# Editing a nanobody against a putative Bacillales DNA helicase

The surface this nanobody covers is mostly helical, with a short stretch of strand alongside. It combines phenylalanines and other nonpolar side chains with lysines, glutamines and a glutamate. It belongs to a putative DNA helicase from Bacillales, possibly just one domain of it. Every structure and ranking here reflects how a computer model sees the interface, and none comes from an experiment.

Target: MSKQSIVTQQFFKDLFQLSKKEQKQVAKTIKLMEQDITHPSLNCHAVKGTPYHEVYVNMDIRIIFEFNEDLYVLFRAVHHDMLDRL

Starting nanobody: QVQLQESGGGLVQAGGSLKLSCTASGLTFRLYTMGWFRQIARKKREFVASIFPYDGSTNYLDSVKGRFIISRDDAKNTLYLQMNSLKPEDTAVYYCAAGLGKGVLTAEDEYDYWGQGTQVTVSS

The two are predicted to dock like this:
């Protein structure tokens, strides 16, 4: 059973700062998350010290999200070096 | 595989109404701007209406404003076009389209995925 996701305002702001190609990659990654969050290419894991999780879109872009019982709540779509500057 | 499937076209008398549907699969529908285009025989496809995913803001071709209503149901992955007060000049093949991007997507090349089209014929 696939899960659905909720897209936050900040996630849309992040998305529209990415190139069109990167936006398509993000959209495909969300589809894969909704089908199978355990897929190896997602590399889904907890973000240490936070209630958040992340998945890999590619070598550079990450989706930051939170599990809800039946949903994913998508907060950020950012280049991974931005995460290092928190 | 992304698929967009239009339905609801047909023959209707001038002044009548018709509601088109477009069911989407294989994409994360709620991220996409959805649009309707139409093609009158041997002419370039023209923009009809679009609806932005986040806030539901809409844009319409001037000649259909007040007569056509675009809407979306993200839970059902479905786009709609309610067409009222139909005129013979509305006769066309209507296409569902999906694209990523901020704001008003009115140009054909801003949309990545297209349906097969559904014929709407308005008789006088």
């Amino acid at each position: 059973m696939s899960k659905q996701s909720i897209v936050t305002q900040q996630f849309f702001k992040d998305l529209f700062q990415l190139s069109k190609k990167e936006q398509k990659q993000v959209a495909k990654t969300i589809k894969l998350m909704e089908q199978d969050i355990t897929h190896p290419s997602l590399n889904c894991h907890a973000v240490k010290g936070t209630p958040y999780h992340e998945v890999y879109v590619n070598m550079d872009i990450r989706i930051i999200f939170e599990f809800n019982e039946d949903l994913y709540v998508l907060f950020r779509a950012v280049h991974h070096d931005m995460l290092d500057r928190l | 595989q992304v698929q967009l499937q239009e339905s609801g076209g047909g023959l209707v008398q001038a002044g009548g109404s018709l509601k088109l549907s477009c069911t989407a699969s294989g994409l994360t529908f709620r991220l996409y701007t959805m649009g309707w285009f139409r093609q009158i025989a041997r002419k370039k496809r023209e923009f009809v209406a679009s609806i932005f995913p986040y806030d539901g803001s809409t844009n319409y071709l001037d000649s259909v404003k007040g007569r056509f209503i675009i809407s979306r149901d993200d839970a059902k992955n479905t786009l709609y076009l309610q067409m009222n007060s139909l005129k013979p000049e509305d006769t066309a093949v209507y296409y569902c389209a999906a694209g990523l991007g901020k704001g008003v997507l009115t140009a054909e090349d801003e949309y990545d995925y297209w349906g097969q089209g559904t014929q709407v014929t308005v008789s006088s």

Residues are numbered sequentially along each chain, not by an antibody scheme. All edits are in the nanobody's binding loops, CDR1 to CDR3. Each design is compared with the template, the highest-ranking design so far.

## Leucine 27 to glutamine, tyrosine 32 to methionine

In CDR1, Leu27 grazes the target's Lys31, and Tyr32 grazes its Ala27. With both replaced, the design ranks far lower and has no reliable docked position. Such light contacts hardly explain the drop, so these residues may support the loop's shape.

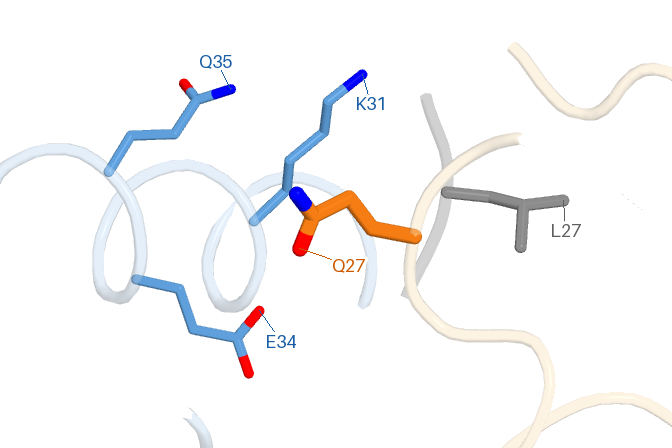
Leucine 27 to glutamine beside target Lys31, Glu34 and Gln35, with the old side chain gray, the new one orange and target residues blue. The close-ups each come from a single predicted structure, whose polar contacts are dashed; the text counts only contacts that most of the models share.

## Glycine 101 to threonine

Gly101, in CDR3, lies lightly against the target's Phe16 and Gln23. Threonine here ranks far lower, and its placement is uncertain. A side chain that branches next to the backbone may restrict this loop.

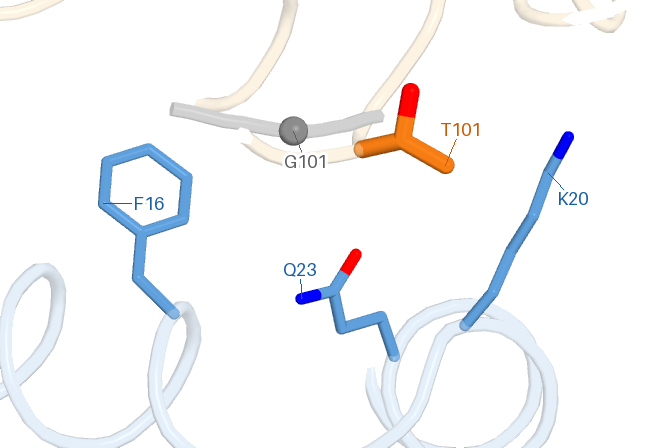
Glycine 101 to threonine, with target Phe16, Lys20 and Gln23.

## Leucine 100 to lysine, glycine 101 to methionine

Leu100 of CDR3 rests on the target's Gln23 and Lys24, and its backbone hydrogen-bonds to target Lys20. Gly101 adds only its faint contacts. The pair of edits ranks lower, without a dependable pose. Placing a positive charge near two target lysines could be unfavorable, although methionine may also contribute.

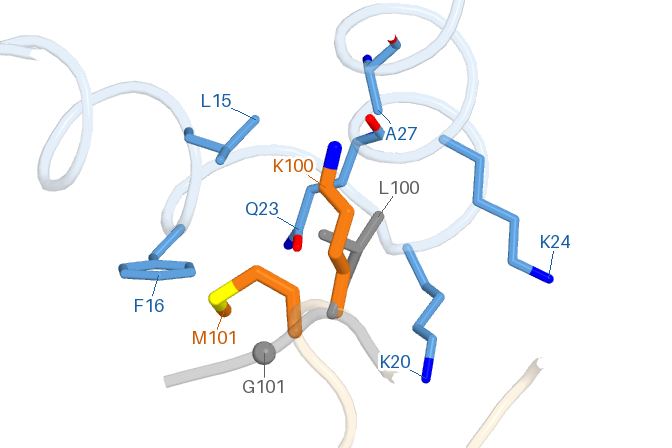
Leucine 100 to lysine and glycine 101 to methionine, laid onto the template's pose, with target Phe16, Lys20, Gln23 and Lys24.

## Tyrosine 54 to phenylalanine, leucine 100 to methionine

Tyr54, in CDR2, leans on the target's Gln9 and Phe12, while Leu100 sits against its Gln23 and Lys24. These conservative edits give a lower rank and no trustworthy arrangement. The lost hydroxyl or the floppier methionine might be responsible.

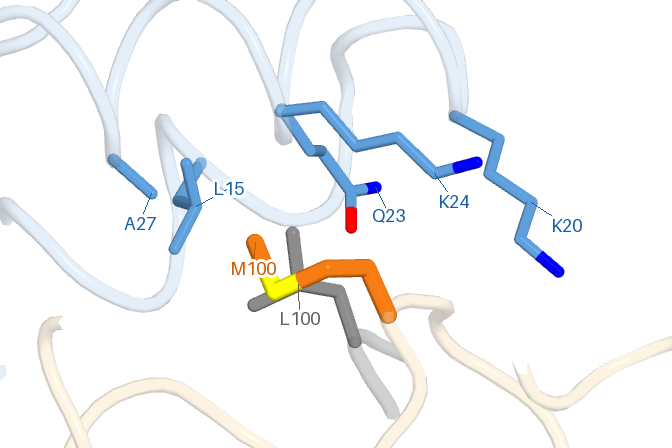
Leucine 100 to methionine, with target Lys20, Gln23, Lys24 and Ala27.

## Glycine 101 to tyrosine

An aromatic ring replaces the glycine that skims the target's Phe16 and Gln23. The rank falls far below the template's, and the complex is poorly defined. The ring may be too bulky for this spot.

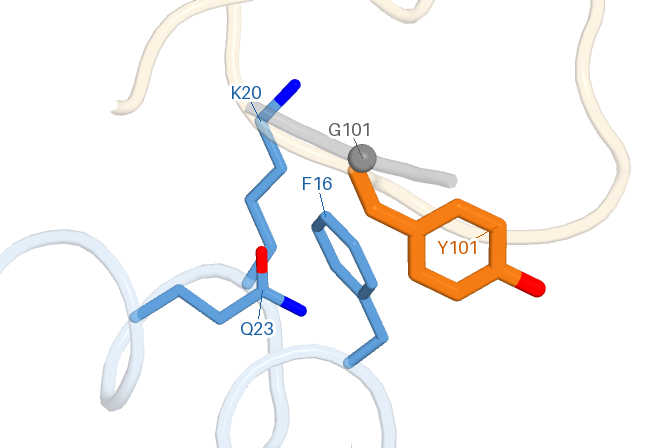
Glycine 101 to tyrosine, laid onto the template's pose, with target Phe16, Lys20 and Gln23.

## Tyrosine 54 to aspartate, lysine 102 to glycine

Tyr54 covers the target's Gln9 and Phe12, and Lys102 in CDR3 lies against its Phe16. This design ranks higher and becomes the template.

Asp54 still meets target Phe12, while Gly102 only brushes Phe16. The binder's Leu100 gains packing against target Lys20, and its Thr28 loses packing against target Ile30. Smaller side chains may let the loops settle, and less positive charge may suit a lysine-bearing surface. Neither edit can be credited alone.

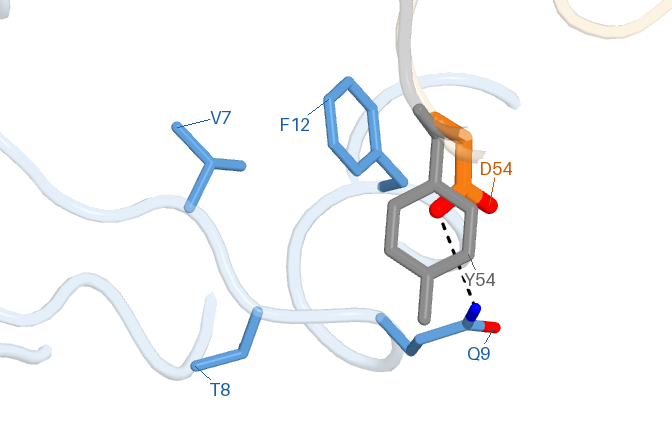
Tyrosine 54 to aspartate, with target Val7, Gln9 and Phe12.

## Glycine 101 to serine

Gly101 still sits at the edge of the target's Phe16 and Gln23. Serine ranks lower, with no secure pose. In this template, even a small side chain may disturb the loop.

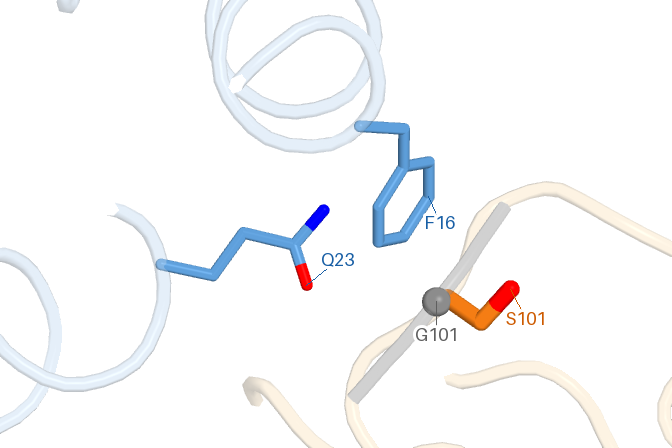
Glycine 101 to serine, with target Phe16 and Gln23.

## Leucine 100 to alanine

Leu100 now nestles among the target's Lys20, Gln23 and Lys24, keeping its backbone hydrogen bond. Shortening it sends the design far lower and leaves the docking unresolved. Alanine retains the backbone atoms, so the loss probably reflects leucine's fit against the carbon stems of those target side chains.

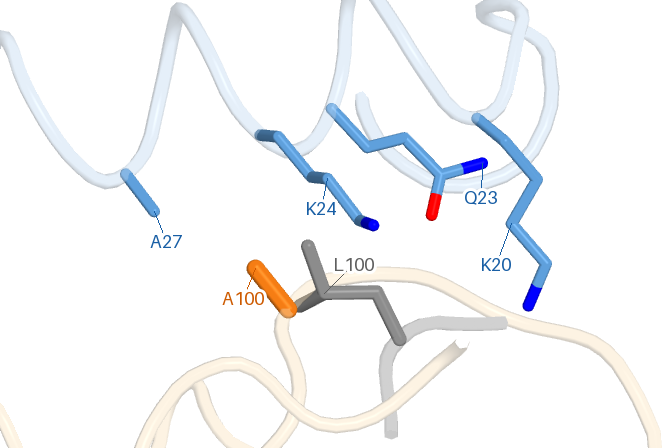
Leucine 100 to alanine, with target Lys20, Gln23, Lys24 and Ala27.

## Glycine 26 to alanine, proline 53 to leucine

Gly26 in CDR1 just reaches the target's Lys31, and Pro53 in CDR2 presses on its Phe12. Together the edits rank far lower, with no convincing placement. Glycine and proline both shape turns, so either loop could be distorted.

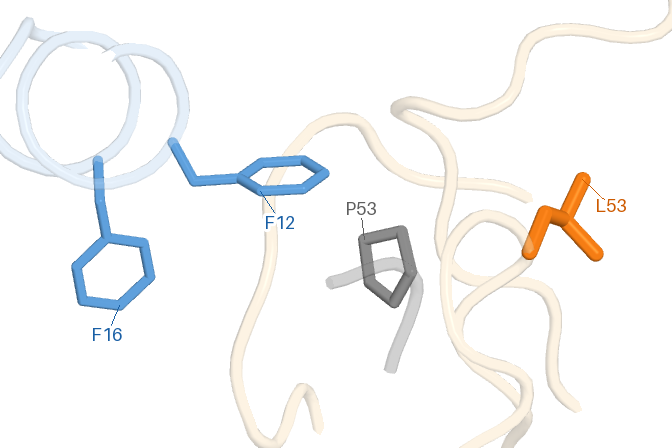
Proline 53 to leucine, with target Phe12 and Phe16.

## Threonine 28 to proline, leucine 100 to alanine

Thr28 in CDR1 hydrogen-bonds to the backbone of the target's Ala27, and Leu100 lies among its Lys20, Gln23 and Lys24. The result ranks far lower, and its pose is doubtful. Proline cannot donate a hydrogen bond, but Ala100 alone already causes a large drop, so this says little about position 28.

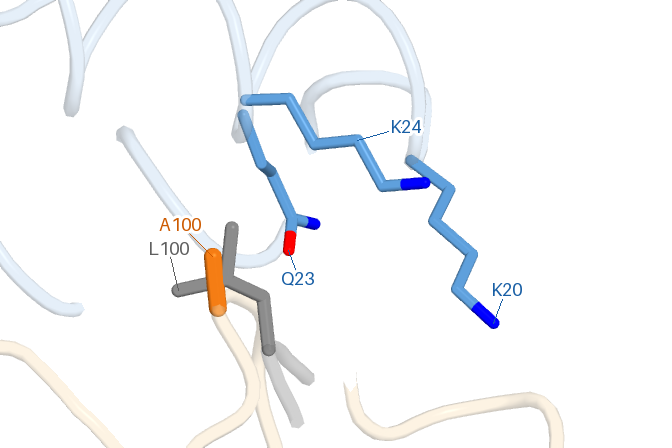
Leucine 100 to alanine, with target Lys20, Gln23 and Lys24.

## Proline 53 to tryptophan, aspartate 54 to tyrosine

Both Pro53 and Asp54 touch the target's Phe12. With aromatic rings at both positions, the design ranks far lower and does not dock convincingly. Two large neighbors may crowd the space around that phenylalanine.

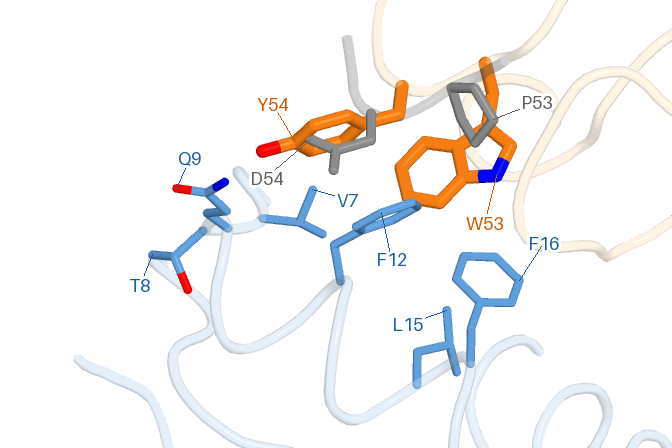
Proline 53 to tryptophan and aspartate 54 to tyrosine, with target Gln9, Phe12, Leu15 and Phe16.

## Glycine 102 to phenylalanine

Gly102 makes slight contact with the target's Phe16. Phenylalanine in its place ranks far lower, and no clear pose emerges. Lysine is accommodated here in the starting design, so the trouble may be the ring's rigid width more than its length.

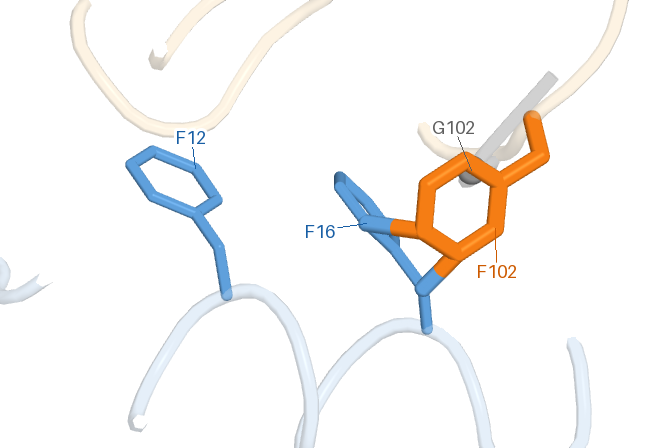
Glycine 102 to phenylalanine, with target Phe12 and Phe16.

## Phenylalanine 52 to tryptophan, aspartate 112 to glutamine

Phe52 in CDR2 now only grazes the target's Phe16. Asp112 in CDR3 forms salt bridges with target Lys20 and Lys24 and packs against the latter. A far lower rank follows, with the placement in doubt. Neutral glutamine cannot make salt bridges, which is a plausible cost, though tryptophan's bulk could matter too.

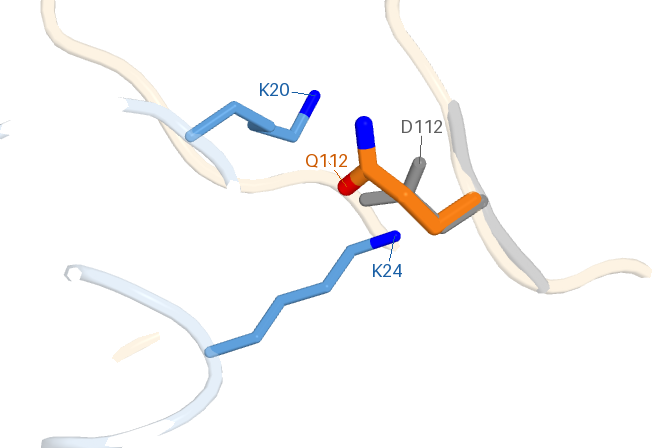
Aspartate 112 to glutamine, laid onto the template's pose, with target Lys20 and Lys24.

## Arginine 30 to asparagine, proline 53 to tyrosine

Arg30 in CDR1 rests on the target's Val7 and forms a salt bridge with its Glu34, while Pro53 meets its Phe12. The design ranks far lower and lacks a credible pose. Every design that replaces Pro53 drops sharply, hinting that its compact ring matters, but each includes a second edit.

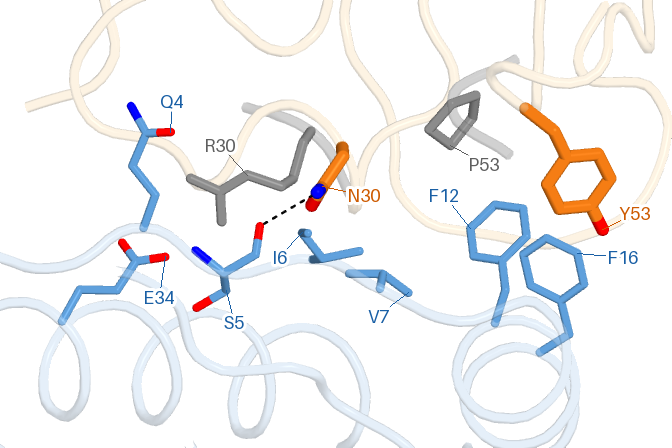
Arginine 30 to asparagine and proline 53 to tyrosine, with target Val7, Phe12, Phe16 and Glu34.

## Arginine 30 to proline

Arg30, with its contacts to the target's Val7 and Glu34, is now changed alone. Proline ranks higher, and this design takes over as the template.

Pro30 only skims target Ser5, Val7 and Phe12, but its neighbors adjust. The binder's Thr28 hydrogen-bonds to target Glu34, and both it and the binder's Leu31 now pack against target Ile30. That leucine loses its packing on target Phe12, while the binder's Asp112 gives up its bridge to Lys20 and its packing on Lys24. Proline may hold CDR1 in a shape worth more than the lost contacts.

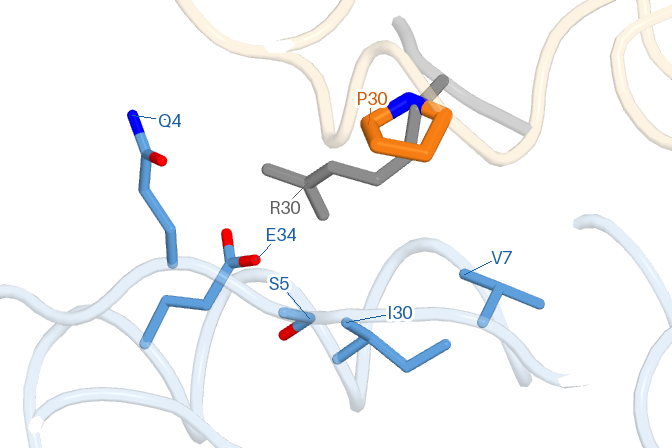
Arginine 30 to proline, with target Ser5, Val7, Ile30 and Glu34.

## Leucine 31 to phenylalanine, aspartate 54 to glycine

Leu31 in CDR1 fills a nonpolar patch formed by the target's Val7, Phe11, Ala27 and Ile30, and Asp54 touches its Phe12. This combination ranks far lower, with no well-supported pose. Phenylalanine may overfill the patch, or glycine may loosen CDR2.

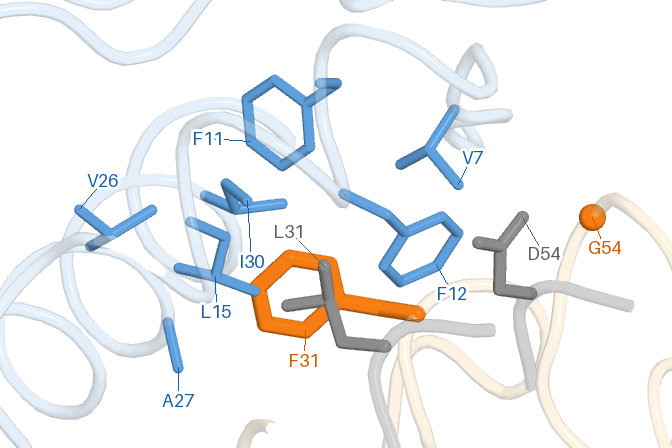
Leucine 31 to phenylalanine and aspartate 54 to glycine, with target Val7, Phe11, Phe12, Ala27 and Ile30.

## Threonine 28 to glutamine, phenylalanine 52 to leucine

Thr28 sits against the target's Ile30 and Glu34, hydrogen-bonding to the latter, and Phe52 packs against its Phe16. Changing both puts the design far lower and makes the docking unreliable. Glutamine may be too long to reproduce threonine's close fit, though leucine's share is unknown.

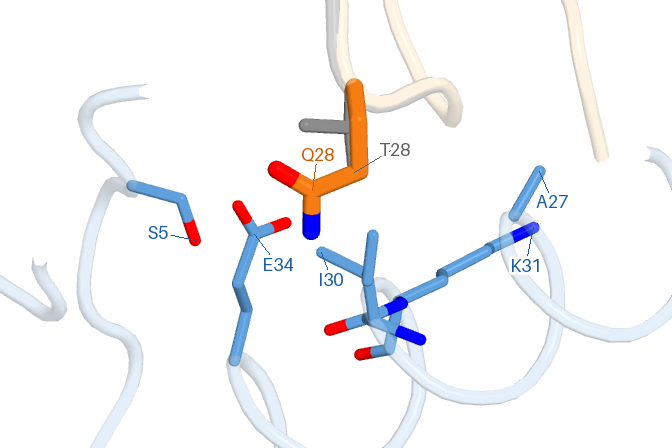
Threonine 28 to glutamine, laid onto the template's pose, with target Ile30, Lys31 and Glu34.

## Phenylalanine 52 to arginine, glycine 101 to serine

Phe52 lies on the target's Phe16, and Gly101 brushes its Phe16 and Gln23. The design ranks higher, so both edits enter the template.

Arg52 only grazes target Phe16, and Ser101 keeps glycine's light contacts. The gains appear at the binder's Asp54, which adds a backbone hydrogen bond to target Gln9 and packs against Phe16. Removing the ring at position 52 may let CDR2 shift. Serine alone ranks lower on an earlier template, so its effect may depend on context, and neither edit is isolated here.

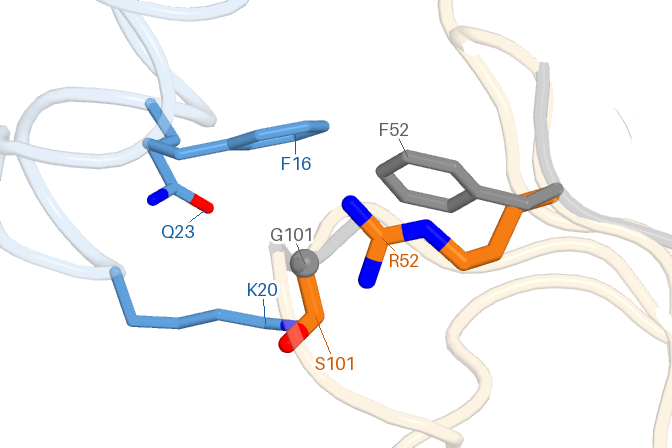
Phenylalanine 52 to arginine and glycine 101 to serine, with target Phe16, Lys20 and Gln23.

## Proline 30 to valine, serine 101 to methionine

Pro30 lightly touches the target's Ser5, Val7 and Phe12, as Ser101 does its Phe16 and Gln23. The edited design ranks lower, and the template stays.

Val30 packs against target Val7, and Met101 packs against Phe16 and makes a backbone hydrogen bond to Gln23. The binder's Leu100 also reaches target Ala27. These added contacts do not explain the decline, which might come from losing proline's rigidity.

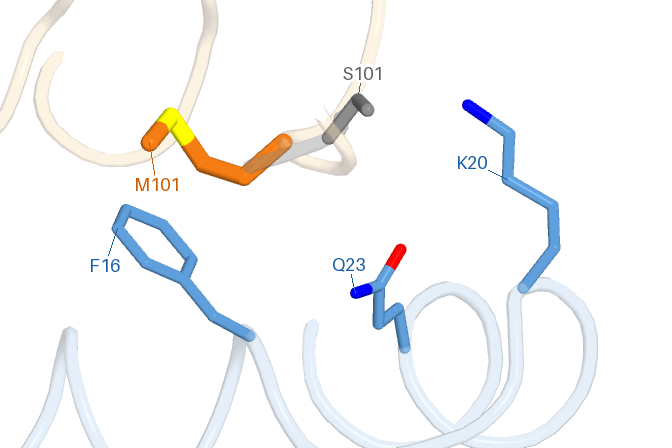
Serine 101 to methionine, with target Phe16, Lys20 and Gln23.

## What this target wants from a binder

The best design carries five edits: arginine 30 to proline, phenylalanine 52 to arginine, tyrosine 54 to aspartate, glycine 101 to serine and lysine 102 to glycine. It ranks far higher than the start, although its predicted interface is only moderately confident.

Final nanobody: QVQLQESGGGLVQAGGSLKLSCTASGLTFPLYTMGWFRQIARKKREFVASIRPDDGSTNYLDSVKGRFIISRDDAKNTLYLQMNSLKPEDTAVYYCAAGLSGGVLTAEDEYDYWGQGTQVTVSS

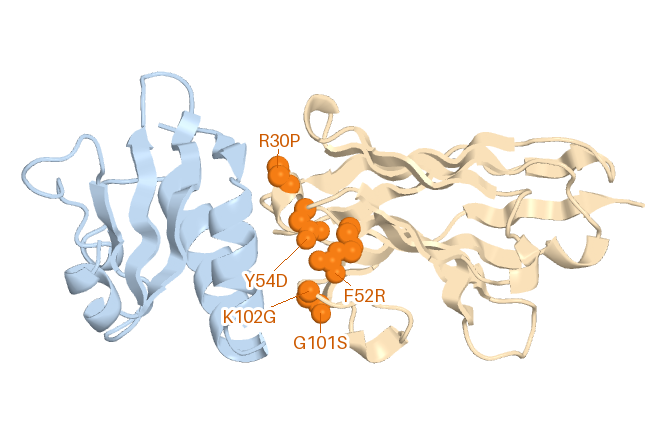
The whole final complex, with the target pale blue, the binder pale orange and side chains that differ from the start shown as orange spheres.

The predictions favor two leucines as anchors. The binder's Leu31 sits on the target's Val7, Phe11, Ala27 and Ile30, and its Leu100 lies against target Gln23 and Lys24 with a backbone hydrogen bond to Lys20. Compact Pro53 and Asp54 cover target Phe12, with the aspartate also reaching Gln9 and Phe16. The binder's Thr28 supplies a short polar side chain for target Glu34, and its Asp112 a negative charge for target Lys24. Of these six positions, only 100 is tested by a single edit.

Around them, the predictions favor proline at binder position 30, glycine at 102, and a very small residue at 101, with serine ranking higher only alongside Arg52 on a later template. They disfavor shortening Leu100, threonine or tyrosine at 101, and phenylalanine at 102. Less certainly, they disfavor enlarging Pro53 or Leu31 and neutralizing Asp112. On this surface, loop shape and fit appear to matter more than added bulk or extra contacts.